The binder covers the edge of a β-sheet, along with neighbouring loops and a patch of aromatic and aliphatic side chains, on a DUF3224 family protein from Streptomycetaceae.

Target: MDQASTAHTHQLTGTFSSADWQERALTPEGAEGPRLAQATVTNHFSGGVEAADTFCHYAIVYTHGQVGSFTGLESLTGTVDGRAGSFALEERGSFTEDGSVTCELTVVPGSGTGELAGLTGAGGFVYRAGTKDVPYTFGYTLPEGD

Starting minibinder, 63 residues: DSEEFEVRVPADASLFDVMEIARELAREKRYNYFLIPGWDKNAKAKGRDPDGKYAYVTVRLFR

The two are predicted to dock like this:
């Protein structure tokens, strides 16, 4: 599909933690069927990505009980592999009754600034109940400088 | 207006467990929003029972 996509791809790992989860129900109280909500949360990334006090917003659907899916956008300022700048992530995932969460992360094209201009990348995380720091993976590519 | 509540959870409760409790509390009290302030890797449940089985977590509700 894309023949040039991996020339500078690097793989990073790390952890993140979350604070100040705030959630708003959007569907009426007592309604049957799926429930919609939106949330904001502040994250702190460590490791290959270093970013404090990120801004993350999720759109959530609870299909039954504690099961559902979400999409989100996150704005990060800090470093990627030691390079300074900002960028945004598009996030997609699902969660299950035991509190486990699986999420895919993709750099929003064109969102990189500073040393991260032209950043592309993708990664993910799996949160498991009882974990305080969530491990993530992140693969990225930067344009080759001339 | 907003109100704060302390909720008792198992000492090893996940953020997801606390979110479910907070969501149910918001519905019971007829608030549209809930916030779990300061929940991060350094945020700990405030206060503990003597046996260490439970912890107390602050939940803030908003209209």
């Amino acid at each position: 599909m894309d023949q040039a996509s991996t020339a500078h791809t690097h793989q990073l790992t790390g952890t993140f933690s979350s604070a100040d989860w705030q959630e708003r129900a959007l569907t009426p109280e007592g309604a049957e069927g799926p429930r919609l909500a939106q949330a904001t949360v502040t994250n702190h990334f460590s490791g290959g990505v270093e970013a404090a006090d990120t801004f993350c917003h999720y759109a959530i659907v609870y299909t039954h009980g504690q099961v559902g899916s979400f999409t989100g956008l996150e704005s990060l300022t800090g470093t990627v592999d030691g390079r300074a700048g900002s960028f945004a992530l598009e996030e997609r995932g699902s969660f299950t009754e035991d509190g486990s969460v699986t999420c895919e992360l993709t750099v929003v094209p064109g969102s990189g600034t500073g040393e991260l201009a032209g950043l592309t990348g993708a990664g993910g995380f799996v949160y498991r109940a009882g974990t305080k720091d969530v491990p993530y993976t992140f693969g990225y590519t930067l344009p080759e400088g001339d | 207006d907003s109100e704060e509540f302390e909720v008792r959870v198992p000492a090893d409760a996940s953020l997801f467990d606390v979110m479910e409790i907070a969501r149910e509390l918001a519905r019971e009290k007829r608030y549209n929003y809930f916030l779990i302030p300061g929940w991060d890797k350094n945020a700990k449940a405030k206060g503990r029972d003597p046996d260490g089985k439970y912890a107390y977590v602050t939940v803030r509700l908003f209209r």

The binder's second strand pairs with target D20 to A25, while its first helix lies against target W21, Y62, Q66 and F95. All structures and outcomes here are computed rather than measured, with each mutant judged from its predicted interface. Each is compared with the reference, the best design so far. Residues belong to the binder unless marked as the target's.

## Mutant 1

N32P changes a loop residue whose backbone bonds to target A25, and W39Y one that grazes target S18 to D20. For this pair, predicted binding is higher, and both are kept. P32 retains the bond, Y39 finds no lasting partner, and S14 reaches target Y127. Proline may steady the entry to the strand.

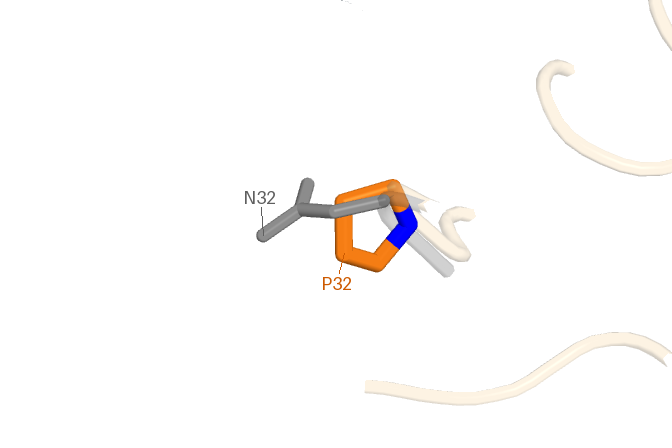
N32P, with no target residue near enough to draw; close-ups show old side chains gray, new ones orange and target residues blue. Here and below, any dashes link polar atoms that lie close in one sampled model; the text follows the consensus of the predictions, so the two can differ.

## Mutant 2

D17E lengthens a helix residue with no steady contact, and Y33I replaces a strand residue hydrogen-bonded to target R24. Together they sharply lower predicted affinity. E17 forms a salt bridge with target K132 and I33 meets target R35, but the binder shifts, probably sacrificing better contacts elsewhere.

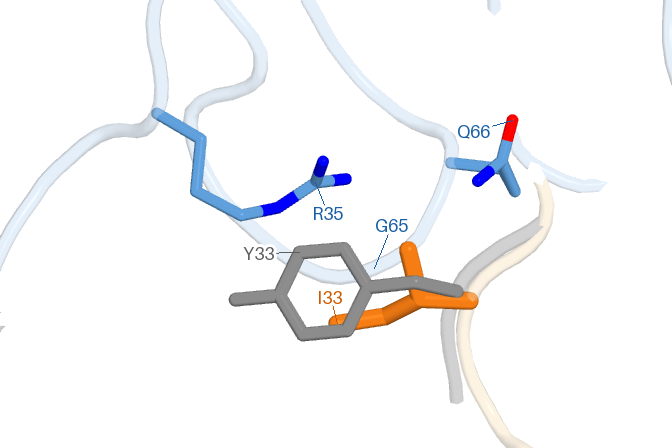
Y33I near target R35, G65 and Q66, with the old binder laid onto the new pose.

## Mutant 3

F16N replaces a helix ring lying against target F95, G99 and Y127. I36M alters the strand residue paired with target W21. Owing to these mutations, the modelled complex weakens greatly, and the binder cannot be placed reliably. Polar asparagine probably suits the hydrophobic patch poorly.

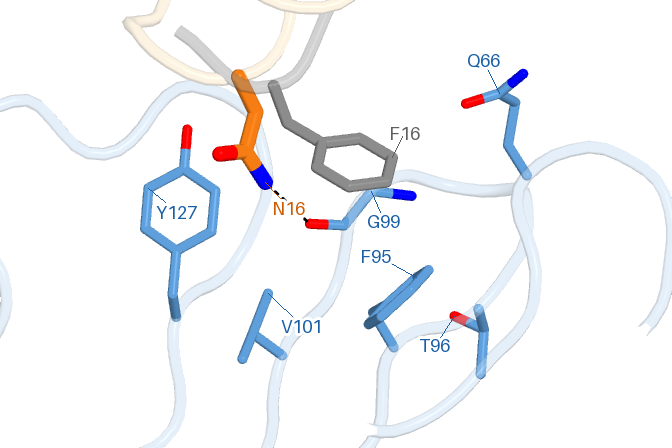
F16N near target F95, G99, V101 and Y127.

## Mutant 4

R23I removes the helix's salt bridge to target E23, while Y33D and F34K replace rings resting on target R24 and W21, respectively. Against the reference, this mutant loses heavily on predicted affinity. No dependable pose emerges, plausibly because charge pairing and aromatic packing disappear together.

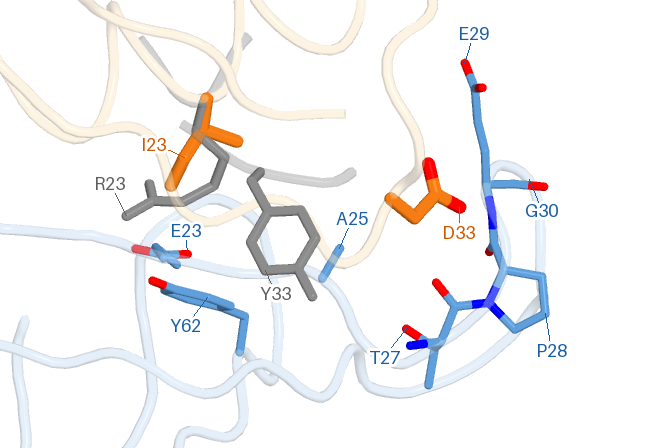
Y33D and R23I laid onto the reference pose, near target E23, A25 and Y62.

## Mutant 5

D17E again extends the unengaged helix residue, and I36L moves a side-chain branch opposite target W21. Once these are introduced, the design becomes a far weaker binder in prediction. Its placement is uncertain, so contacts cannot explain why such conservative changes cost so much.

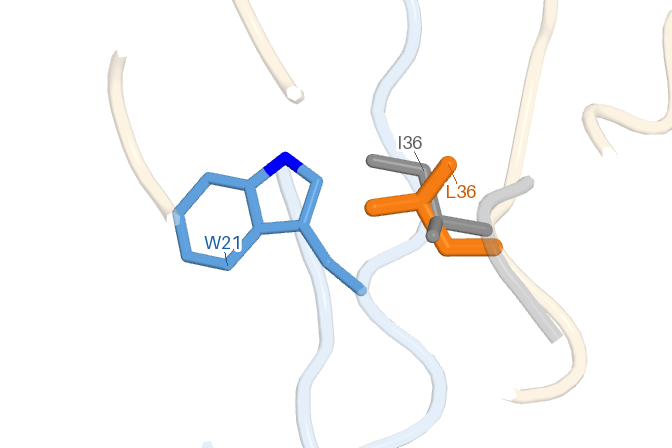
I36L laid onto the reference pose, beside target W21.

## Mutant 6

L15Y, F16S and M19F alter the helix, where L15 grazes target S18, F16 covers target F95 and Y127, and M19 meets target W21. For this set, predicted binding is much lower, with no reliable pose. Moving bulk from position 16 to its neighbours may spoil the fit.

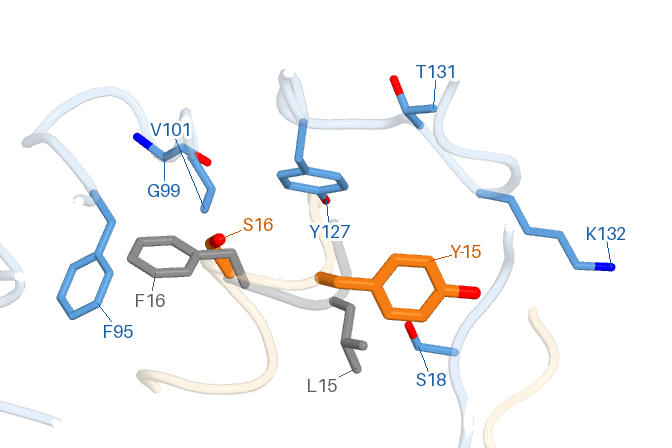
F16S and L15Y laid onto the reference pose, near target S18, F95 and Y127.

## Mutant 7

F16Y adds a hydroxyl at the hydrophobic patch, E20K reverses a charge beside target Q66, and I36V trims the residue paired with target W21. The combination lowers predicted affinity. K20 and V36 preserve their contacts, but Y16 leaves target F95 and G99, retaining target Y127. The hydroxyl may be awkward to bury.

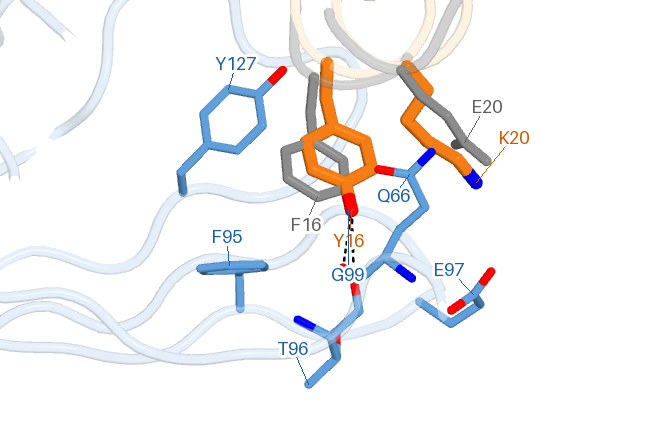
F16Y and E20K near target Q66, F95, G99 and Y127.

## Mutant 8

D17E and the loop mutation N42R change residues without steady partners, and F62R replaces a third-strand ring touching target Q22. Owing to these mutations, the modelled complex strengthens, and this becomes the reference. E17 skims target A129 and G130, R62 loses contact, and R42 approaches the like-charged target K132. None of that explains the gain, though a new hydrogen bond from Y33 to target Q22 may contribute.

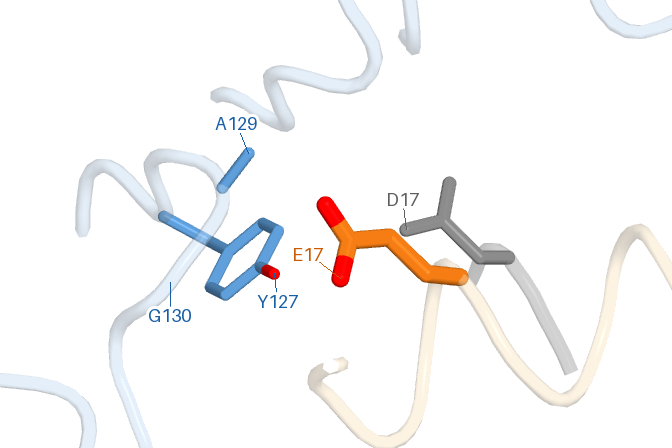
D17E near target Y127, A129 and G130.

## Mutant 9

E20Q neutralises the residue against target Q66, and I36Y enlarges the one paired with target D20 and W21. Against the reference, the mutant loses on predicted affinity. Those contacts survive, but P37 now bonds to target D20 in place of G38, suggesting that the ring disturbs the following loop.

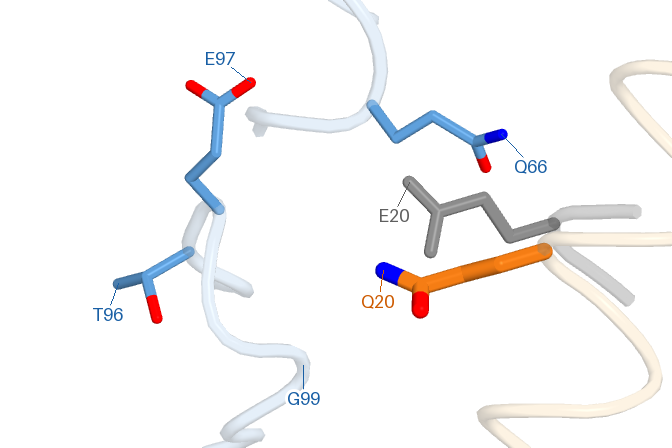
E20Q near target Q66, E97 and G99.

## Mutant 10

E20R reverses the charge beside target Q66, and L35E replaces a strand residue lying across target D20 and Q22. With both introduced, the binder is predicted to be about as tight as before, and neither is kept. R20 gains hydrogen bonds to target Q66 and E97, while E35 leaves target D20, perhaps repelled. The effects may cancel.

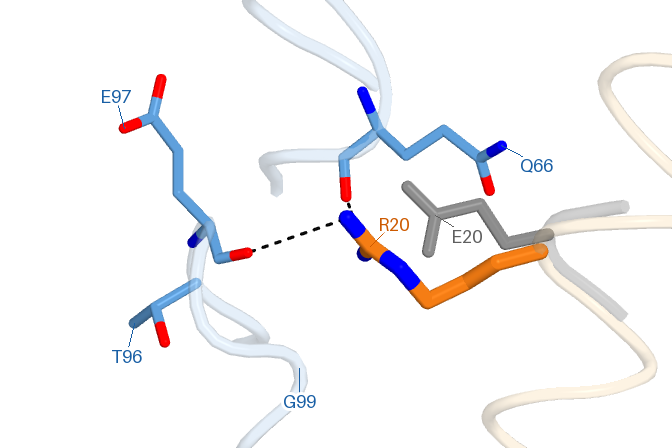
E20R near target Q66, E97 and G99.

## Mutant 11

P37Y replaces a loop proline brushing target D20, and G38N a glycine whose backbone bonds to that aspartate. For this pair, predicted binding is far lower. The bond disappears, and both new residues make only glancing contact. The loop may depend on backbone shapes that proline and glycine favor.

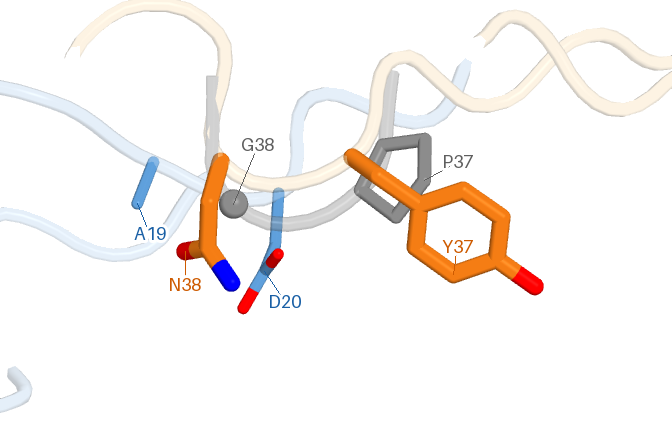
G38N and P37Y beside target A19 and D20.

## Mutant 12

S14G removes a loop hydroxyl at a position bonded to target Y127, E20R changes the neighbour of target Q66, and R30G removes a loop side chain grazing target E29. Together they raise predicted affinity and are carried forward. R20 adds a backbone hydrogen bond to target Q66, against which R23 now also rests. The glycines touch little, so any benefit from them is probably conformational.

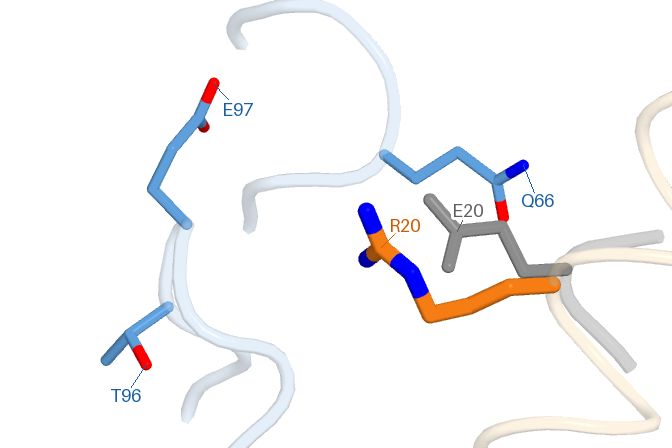
E20R near target Q66, T96 and E97.

## Mutant 13

L15Q makes the helix residue against target S18 polar, and E17D shortens the acid bonded to target Y127 and G130. Owing to this pair, the modelled complex strengthens, giving a new reference. D17 keeps those bonds, while Q15 hydrogen-bonds to target S18 and lies against target S17 and V134. G14 also bonds to target T131. Glutamine's amide probably suits the polar strand edge better than leucine does.

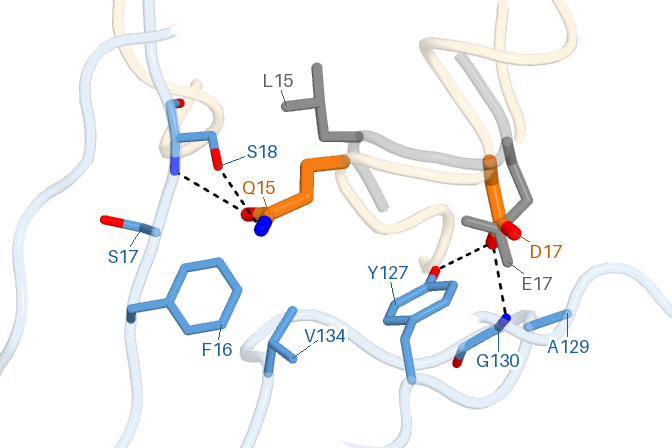
E17D and L15Q near target S17, S18, Y127, G130 and V134.

## Mutant 14

D17L removes the acid bonded to target Y127 and G130, F34S removes the ring on target W21 and E23, and G38A adds a methyl opposite target D20. Against the reference, this mutant loses badly on predicted affinity and has no trustworthy pose. Lost hydrogen bonds, lost packing or loop strain could each be responsible.

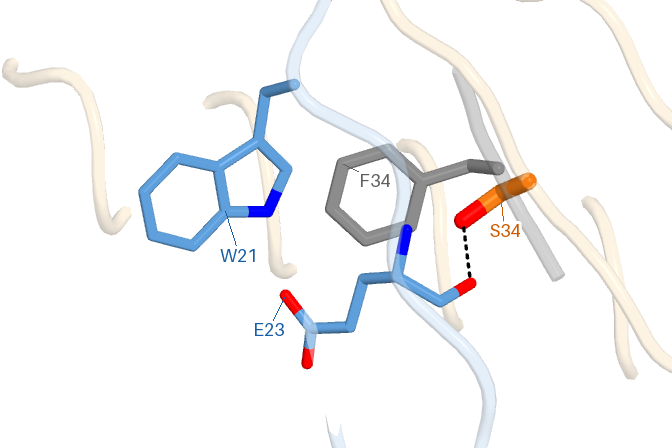
F34S beside target W21 and E23.

## Mutant 15

R23K changes the residue bonded to target E23, Y62 and Q66, Y33L the one bonded to target Q22, and K41R a loop residue skimming target S17. Once these are introduced, the binder is predicted to be weaker. K23 merely rests on target Y62, and L33 still packs but loses its hydrogen bond. Lysine probably cannot reproduce the bonding of arginine's forked tip.

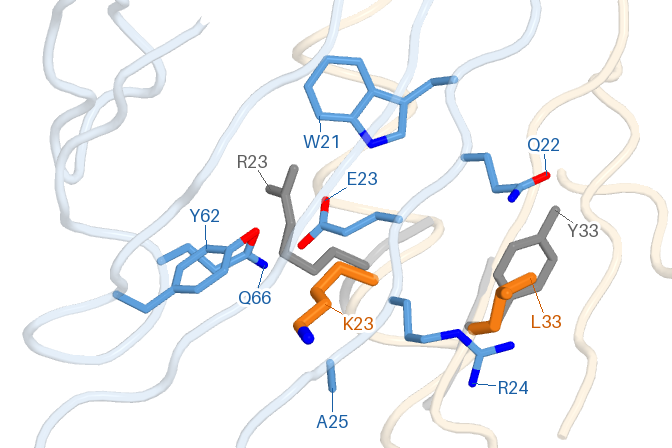
R23K and Y33L near target Q22, E23, R24, Y62 and Q66.

## Mutant 16

A11E and D40S alter loop residues whose backbones bond to target K132 and S18, respectively. F16M replaces the ring now against target V101, F125, Y127 and V134. For this set, predicted binding is roughly steady, and the reference stands. Both backbone bonds persist, and methionine covers much of the same patch, suggesting that hydrophobic bulk matters more there than aromaticity.

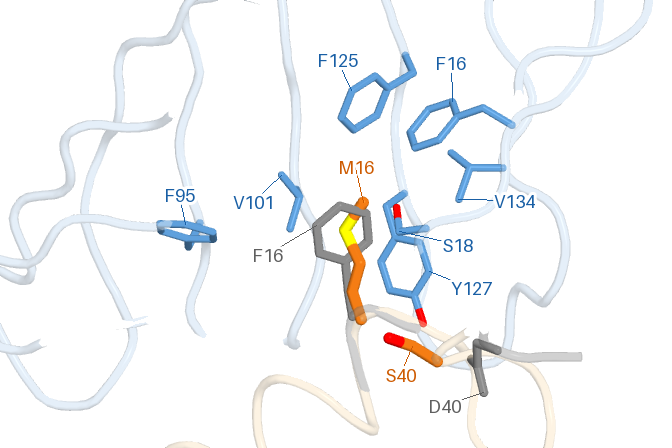
F16M and D40S near target S18, V101, F125 and Y127.

## Mutant 17

F34I replaces the ring on target W21, and R42G removes a charge near target K132. Y39P replaces a tyrosine that now lies along target S17 to A19 and H44 and bonds to target D53. These mutations greatly lower predicted affinity. I34 keeps only its backbone pairing and P39 scarcely reaches the target, so lost ring contacts probably outweigh any relief from repulsion.

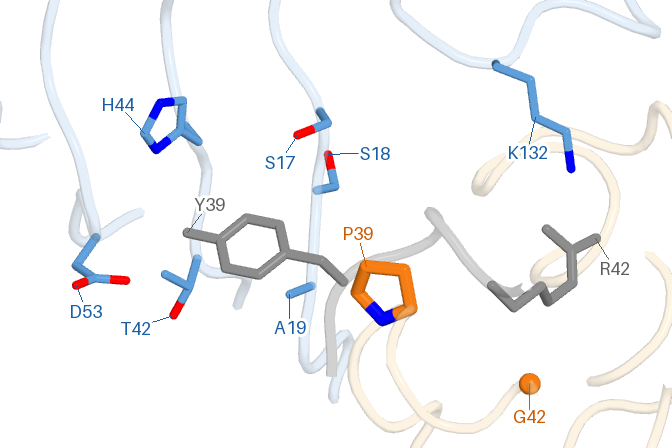
Y39P and R42G near target S18, H44, D53 and K132.

## Mutant 18

F16G withdraws the side chain from the hydrophobic patch, while P32T and I36T change residues paired with target A25 and with target D20 and W21. Owing to these mutations, the modelled complex weakens. Pairing holds and T32 bonds to target R24, but G16 offers only a backbone bond to target Y127. The uncovered patch is a likely cost.

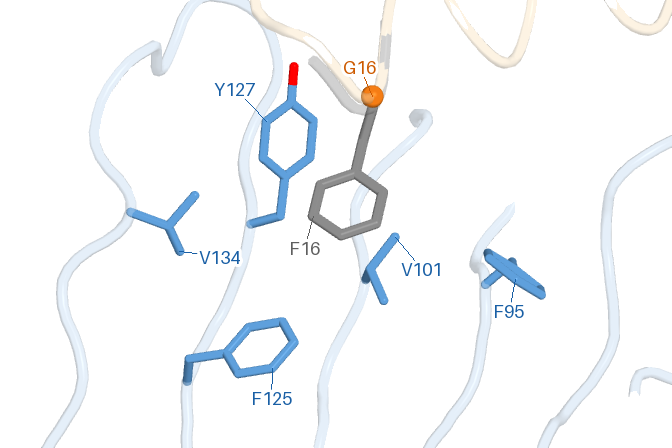
F16G near target V101, F125, Y127 and V134.

## Mutant 19

G14S, Q15L and P32N restore starting residues at positions bonded to target T131, S18 and A25, respectively. Against the reference, this mutant loses on predicted affinity. N32 stays paired, but the bonds from positions 14 and 15 vanish, and F16 leaves target F125 and V134. G14 and Q15 may together help seat the helix.

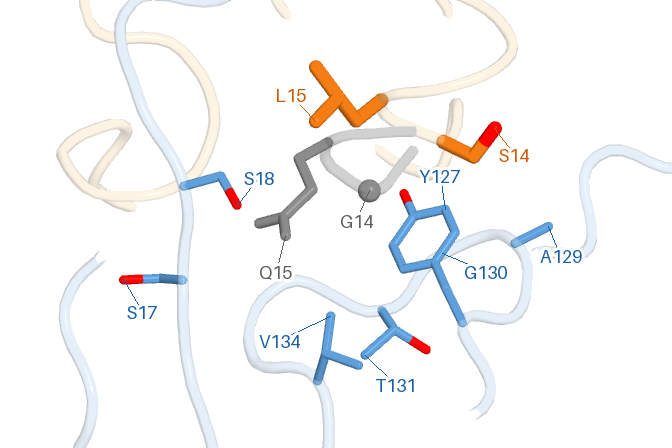
Q15L and G14S near target S18, Y127, T131 and V134.

## What the target favors

Mutant 13 is the best design overall, with a confidently modelled interface and far better predicted binding than the start. It carries S14G, L15Q, E20R, R30G, N32P, W39Y, N42R and F62R.

Final sequence: DSEEFEVRVPADAGQFDVMRIARELAREKGYPYFLIPGYDKRAKAKGRDPDGKYAYVTVRLRR

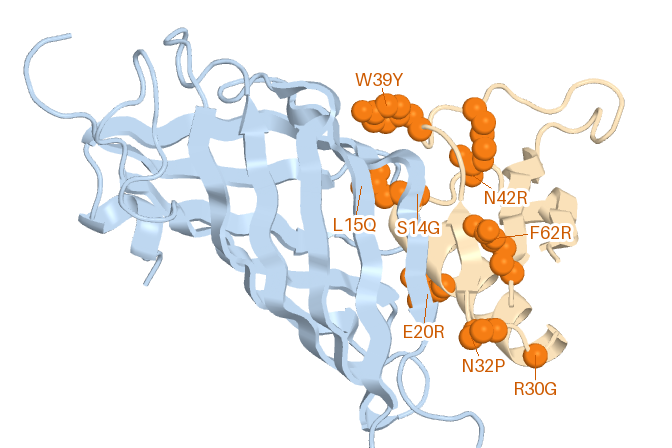
The final complex, with the target pale blue, the binder pale orange and side chains that differ from the start as orange spheres.

Because every mutant combines mutations, preferences at single positions remain inferences. The predictions favor backbone pairing from P32 to D40 along target S18 to A25, reinforced by aromatic side chains: Y33 at target Q22 and R24, F34 at target W21, and Y39 at target H44 and D53. They also favor retaining I36, P37 and G38, since every mutant altering them fares worse.

Around the helix, the predictions favor glycine at 14, hydrogen-bonding glutamine at 15, and an acid at 17 facing target Y127 and G130. Position 16 suits a large hydrophobic residue, phenylalanine or methionine. Arginine suits position 20 beside target Q66, and position 23, where it links target E23, Y62 and Q66. The changes to avoid are small or polar residues at 16, loss of that arginine at 23, removal of the rings at 33, 34 and 39, and any side chain at 38.